Designing a minibinder against a Paniceae superoxide dismutase

The starting design is an 87-residue helical minibinder that lays its first two helices across the strands and a neighbouring loop of a superoxide dismutase from Paniceae grasses.

Target sequence: MAGKAGGLKGVALIGGGANSTVAGALHFFQDPSTGYTEVRGRVTGLSPGMHGFHIHVFGDTTNGCNSTGPHFNPHNKPHGAPIDDQRHVGDLGNIVANKDGVAEVLIRDLQISLSGPHSILGRAVVVHADPDDLGRGKHACITTAIIL

Starting binder sequence: SYAESIIRLLRMLLRRIRRILRRDGAGGSDPEIRKTMNQIKALLDILIGDDPEIQKAIAEAESGSEESLDKLEKLAERKLREAEAAQ

This is the structural model for those sequences.
């Protein structure tokens, strides 16, 4: 059996602050053969429905989401949906929580990367209370985690 | 190795639960224990998958006994190393 190509990996442990029910984990895997980065995981304790899901610039959770900075946007583009060419690198759209408050996350994306100058390792993933409205309004952050 | 990095995270989470269980007045129903168990379950489900042995150990560990947490820790470490070796 040939050895596996050295795919890059990361993990984020999702936990809300005190008094939050939100918990989970996300695994990141970048396939060197395709360049896609896969985000797979589970987040529980969410209200049912859509929740905005973004990578923020700073992996600094010392003041919850307030210390993570803006959406990761190294190419200085407007906010967009994941399929748009015009989007922040960190614009991963929404995750969807079912009636039990569980979001099963599966995202494949070409713009986020675990290598190079725009690697998301060491940055924060953020889950919002409300759906991603493509920048039309403020959205409260309900949890964040550093990508390790 | 990646597996060893994940094992360190698992140990941190389990240590957090053990600390809560050892506090005066804390019990297995503490909401922070439930949240931490949900993190552990999510982490292990991603990395090991739907493994009946692990699922049973997780369910037993939700009782919060030191013995069940020790059992989960040892089993998860073995399964994480096995999963990495199979890649």
């Amino acid at each position: 059996m040939a050895g596996k190509a050295g795919g890059l990996k990361g993990v984020a442990l999702i936990g809300g602050g005190a008094n939050s029910t939100v918990a989970g984990a996300l695994h990141f895997f970048q396939d060197p053969s395709t360049g896609y980065t896969e985000v797979r995981g589970r987040v529980t304790g969410l209200s049912p429905g859509m929740h905005g899901f973004h990578i923020h610039v700073f992996g600094d959770t010392t003041n919850g989401c307030n210390s993570t900075g803006p959406h990761f946007n190294p190419h200085n583009k407007p906010h967009g949906a994941p399929i748009d060419d015009q989007r922040h690198v960190g614009d991963l759209g929404n995750i969807v929580a079912n009636k039990d408050g569980v979001a099963e996350v599966l995202i494949r994306d070409l713009q986020i990367s675990l290598s190079g100058p725009h690697s998301i390792l060491g940055r924060a993933v953020v889950v919002h209370a409300d759906p991603d409205d493509l920048g039309r309004g403020k959205h409260a952050c309900i949890t964040t985690a550093i990508i390790l | 190795s990646y597996a060893e990095s994940i094992i360190r995270l698992l140990r941190m989470l389990l240590r957090r639960i053990r600390r809560i269980l050892r506090r005066d007045g804390a019990g297995g129903s503490d909401p922070e224990i439930r949240k931490t168990m949900n993190q552990i379950k999510a982490l292990l489900d991603i990395l090991i998958g739907d493994d009946p042995e692990i699922q049973k150990a997780i369910a037993e560990a939700e009782s919060g006994s030191e013995e069940s947490l020790d059992k989960l820790e040892k089993l998860a470490e073995r399964k994480l190393r096995e999963a990495e070796a199979a890649q």

From helix 1, the binder's Y2 hydrogen-bonds to target H27 and the G10 backbone, while I6, L9 and L13 cover target V11 and L13. From helix 2, K35 and Q39 hydrogen-bond to the target backbone around I14 to S20, and A42, L43, I46 and L47 rest on the patch around target A25 and H27.

Every structure and binding effect described here is predicted by computation, not measured. Each mutant is compared with the parent sequence, meaning the best design so far, and all changes are to the binder.

1. What does K74->T do in helix 4? The mutant ranks about level with the parent sequence and is not kept. Neither lysine nor threonine makes lasting contact with the target from here.

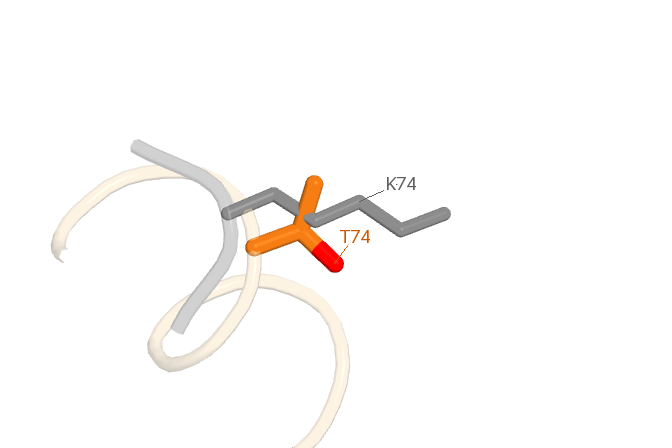
K74->T, with no target residue near enough to draw; close-ups show old side chains in gray, new ones in orange and target residues in blue. Throughout, dashed lines are the polar contacts of just the one model drawn; the text follows the consensus of the predictions, so the two can differ.

2. How does D45->E fare in helix 2? The ranking hardly moves, so D45 stays. Aspartate forms a salt bridge with target R42, whereas the longer glutamate only grazes it, and binder I46 picks up target R40. The bridge appears dispensable.

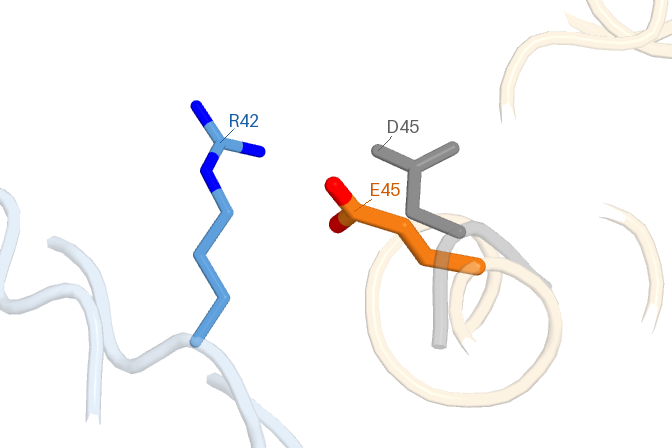
D45->E beside target R42.

3. What follows from G49->P, in the loop after helix 2? This mutant ranks higher and becomes the parent sequence. Neither residue has a steady target contact, but proline may stiffen the loop and so help position the helix. Binder Y2, N38 and I46 gain contacts with target V11, T44 and R40 respectively, while K35 loses its bond to the target's G16 backbone.

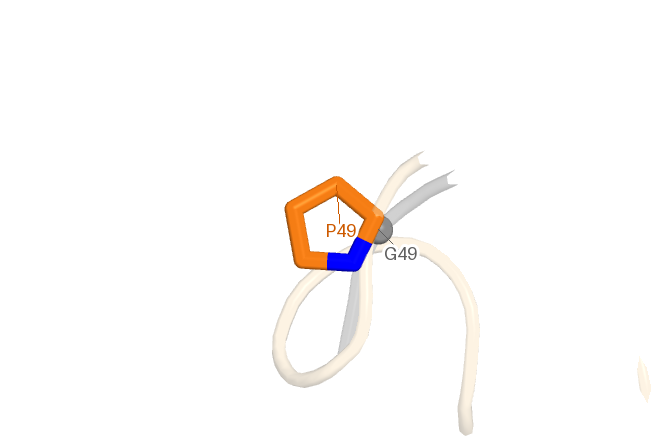
G49->P, with no target residue close enough to show.

4. What happens with L47->E at the end of helix 2? It ranks far lower and is dropped. Leucine lies against target H27; glutamate keeps that contact and adds a hydrogen bond, while binder N38 loses its bond to target T44. The new bond probably cannot repay the cost of partly burying a charge.

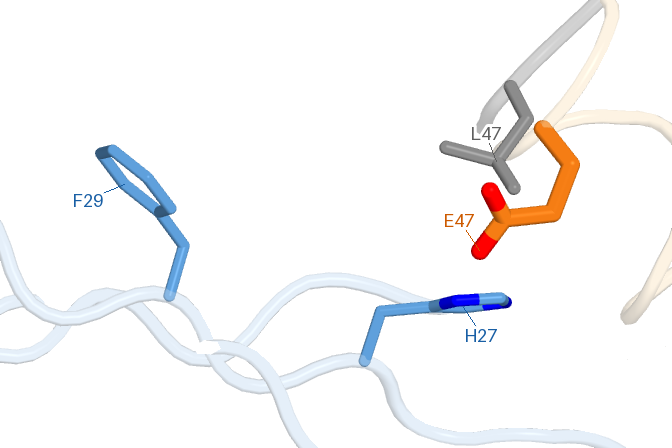
L47->E with target H27 and F29.

5. How does Y2->I/I6->L/D45->E compare? The mutant falls far down the ranking, with no reliable placement on the target, and is discarded. Isoleucine cannot supply Y2's hydrogen bonds to target G10 and H27, and leucine reshapes the contact with target V11. Since D45->E alone was neutral earlier, suspicion falls on the helix 1 changes, though neither is isolated.

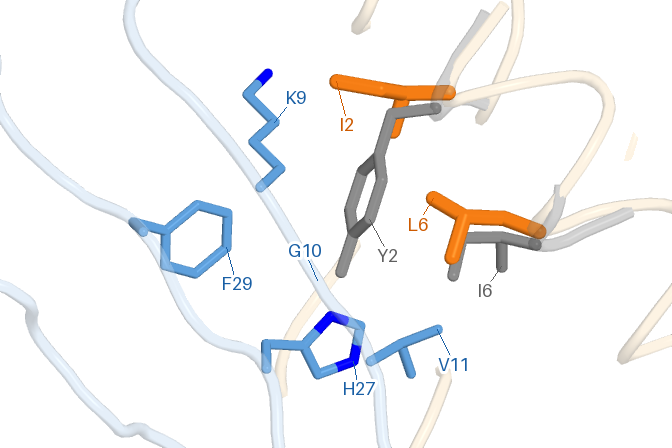
Y2->I/I6->L overlaid on the parent's pose, with target K9, G10, V11, H27 and F29.

6. What is the effect of L9->I in helix 1? The two rank about equally, and L9 remains. Leucine touches target V11, while isoleucine leans on target L13, apparently an even trade between nonpolar contacts.

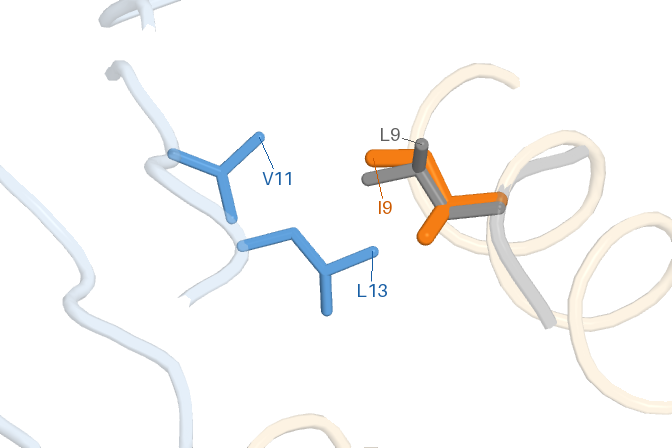
L9->I next to target V11 and L13.

7. What does Q39->P do midway along helix 2? It ranks far lower, yields no trustworthy pose and is rejected. Glutamine lies against target L13 and A23 and hydrogen-bonds to the I14 backbone. Proline cannot make that bond and tends to kink helices, and either could explain the drop.

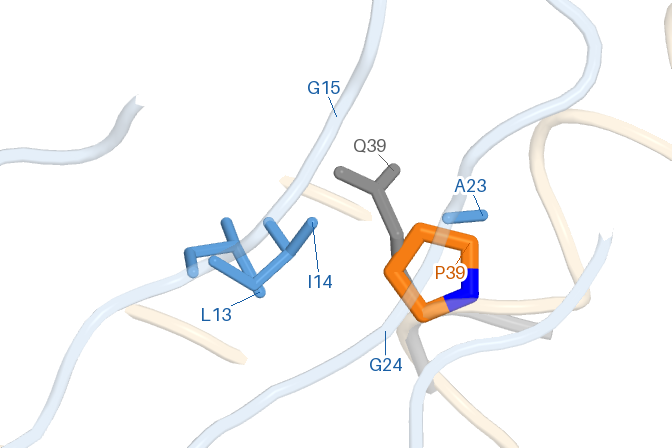
Q39->P laid onto the parent's pose, near target L13, I14, A23 and G24.

8. Where does Y2->H/L9->A/A42->M land? Far below the parent sequence, with no dependable bound position, so it is set aside. Histidine has less reach than Y2, which spans target K9 to V11 and H27. Alanine shortens the side chain covering target V11, and methionine adds bulk where A42 sits close against target G24 and A25. Any of these could be responsible.

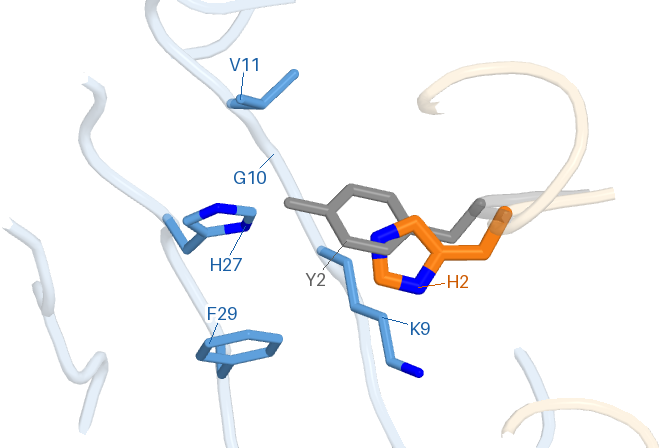
Y2->H overlaid on the parent's pose, with target K9, G10, V11, H27 and F29.

9. What comes of S65->G, in a binder loop? The rank is essentially unchanged, and S65 stays. Neither residue engages the target, and a new contact between binder Y2 and target F29 brings no evident benefit.

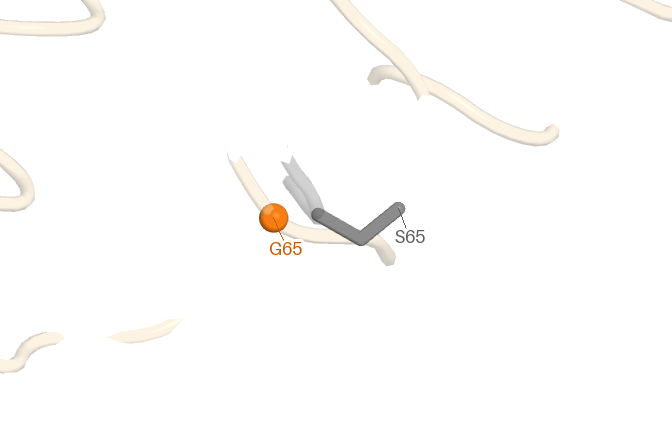
S65->G, with no target residue within drawing range.

10. How does I6->V fare in helix 1? It ranks higher and takes over as the parent sequence. Isoleucine rests on target V11, whereas the smaller valine just brushes target H27, and the bond from binder N38 to target T44 disappears. These contacts do not explain the gain.

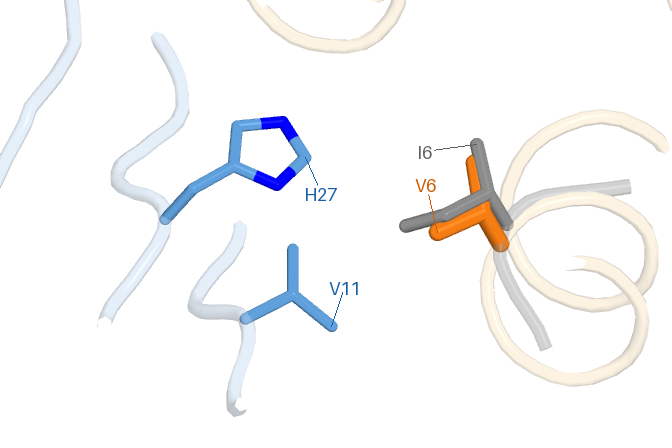
I6->V with target V11 and H27.

11. What happens with L43->F in helix 2? The mutant ranks far lower, cannot be placed with confidence and is not kept. Leucine sits on target A25, and a hydrogen bond involving backbone links it to target H27. An aromatic ring may be too bulky for so close an approach.

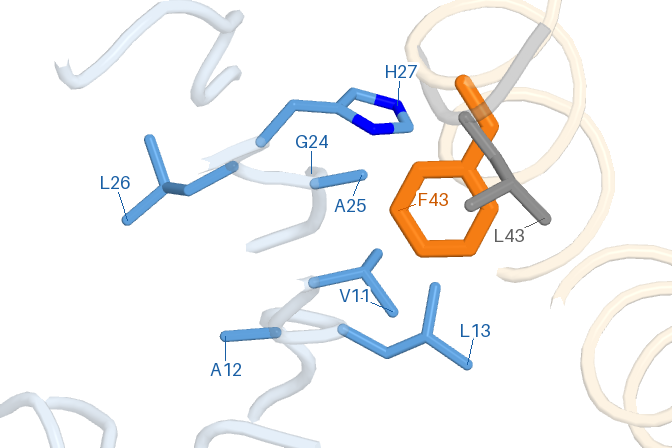
L43->F laid onto the parent's pose, with target V11, L13, A25 and H27.

12. And L43->V at the same position? This also ranks far lower, without a reliable pose, so L43 stays. Valine may fall short of target A25, and its branching near the backbone suits helices poorly. With both larger and smaller side chains losing, leucine's particular shape seems to matter.

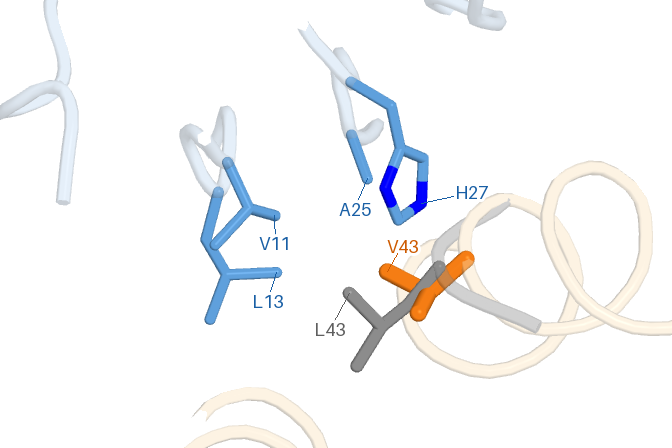
L43->V overlaid on the parent's pose, with target V11, L13, A25 and H27.

13. What does V6->I/D24->N/I46->G do? The combination ranks higher, and all three changes enter the parent sequence. I6 regains target V11, and position 24 stays clear of the target. G46 gives up isoleucine's packing on target H27, F29, R40 and G41 for a backbone hydrogen bond with H27. Binder R16 gains a bond to the target's G16 backbone, while Y2 loses its bond to target G10 and gains contact with F29. Glycine may let helix 2 settle closer, but no change can be credited alone.

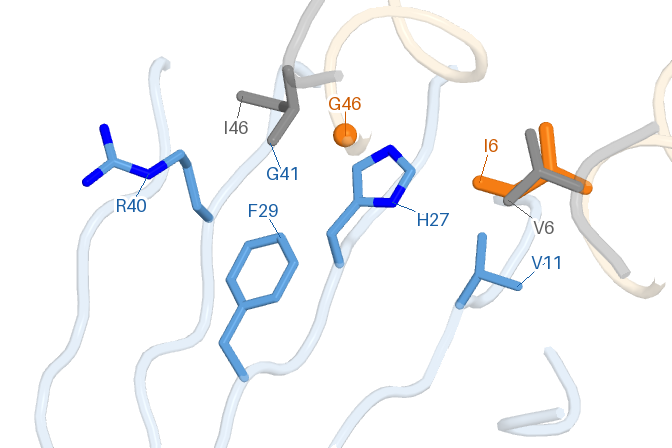
V6->I and I46->G with target V11, H27, F29, R40 and G41.

14. How does E32->A/Q39->I/G46->F compare? It ranks far lower, has no credible pose and is dropped. E32 only skims the target loop at G16 to A18. Isoleucine, however, cannot reproduce Q39's hydrogen bonds to the backbone of target I14 and G24, and phenylalanine may crowd target H27. Their separate effects are unknown.

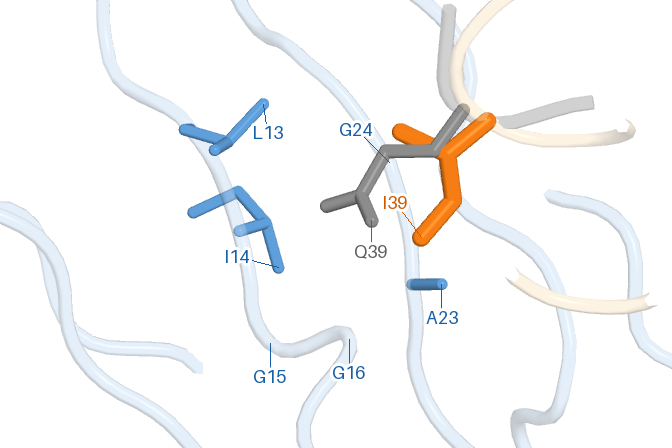
Q39->I laid onto the parent's pose, near target L13, I14, A23 and G24.

15. What does L43->F do in the current parent sequence, which carries G46? Again it ranks far lower and is rejected. This time the ring finds a place on target V11, L13 and A25, and the backbone bond with H27 survives. But binder Y2 loses its packing on target K9, G10 and V11, suggesting that the extra bulk displaces helix 1.

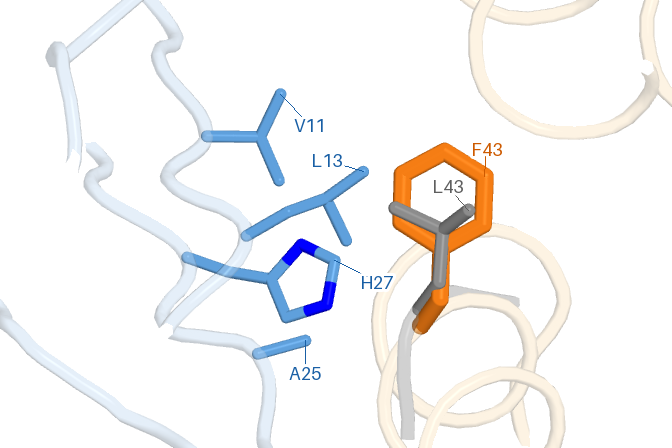
L43->F among target V11, L13, A25 and H27.

16. What follows from D45->Y in helix 2? The ranking drops a long way, so D45 is retained. Aspartate now has no lasting target contact, and tyrosine scarcely reaches target E104. Binder Y2 and K35 gain hydrogen bonds, but Y2 leaves target F29 and L9 leaves target L13 and L148. The lost nonpolar packing may contribute, though the local contacts do not explain so large a fall.

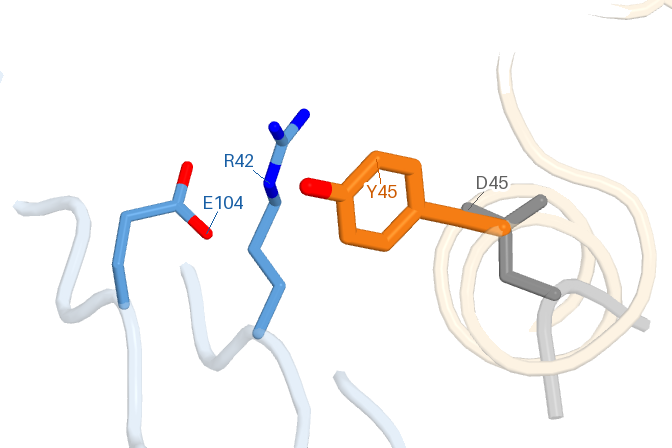
D45->Y with target R42 and E104.

17. How does K35->Y fare early in helix 2? It ranks far lower and is not adopted. Lysine hydrogen-bonds to the backbone of target G17 and S20; tyrosine bonds to G16 and V22 instead and spreads over S20 to A23. Meanwhile binder R16 loses its bond to target G16, and Q39 loses target L13 and its bond to G24. A flexible, positive side chain probably suits this loop's carbonyls better than a ring that disturbs its neighbours.

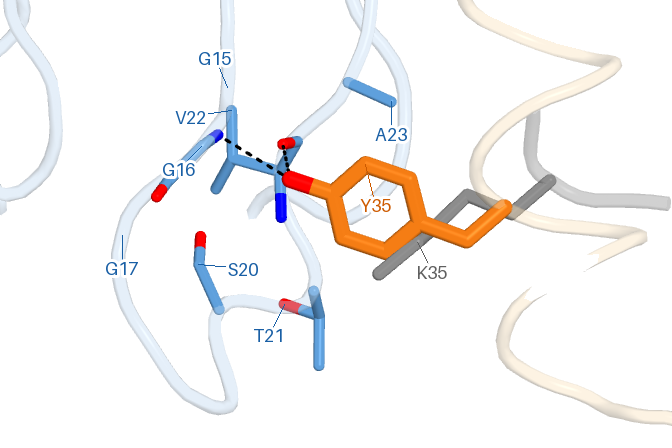
K35->Y against target G16, G17 and S20 to A23.

The best design overall is mutant 13, which carries D24->N/I46->G/G49->P relative to the start, with isoleucine restored at position 6. It ranks far higher than the starting design, and its interface is predicted with confidence.

Final binder sequence: SYAESIIRLLRMLLRRIRRILRRNGAGGSDPEIRKTMNQIKALLDGLIPDDPEIQKAIAEAESGSEESLDKLEKLAERKLREAEAAQ

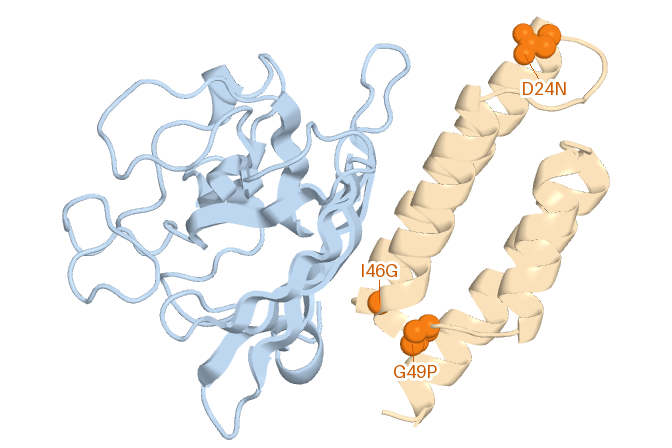
The final complex, with the target in pale blue, the binder in pale orange and side chains that differ from the start as orange spheres.

On helix 1, the predictions favor tyrosine at position 2, spanning target K9 to V11 and F29 and bonding to H27, although it was only replaced alongside other changes. They favor medium aliphatic side chains at binder positions 6, 9 and 13 over target V11 and L13, with valine tolerated at 6 and isoleucine at 9. Along the target backbone from I14 to G24, they favor flexible hydrogen-bond donors: binder R16, K35 and Q39.

Near target A25 and H27, the preferred models keep helix 2 close, with a small A42, leucine at 43 and 47, and G46 as part of a winning combination. Proline is favored in the following loop at 49, while the salt bridge to target R42 looks optional. The predictions argue against proline at 39, aromatic rings at 35, 43 or 45, valine at 43 and a negative charge at 47, even when such a change adds contacts of its own.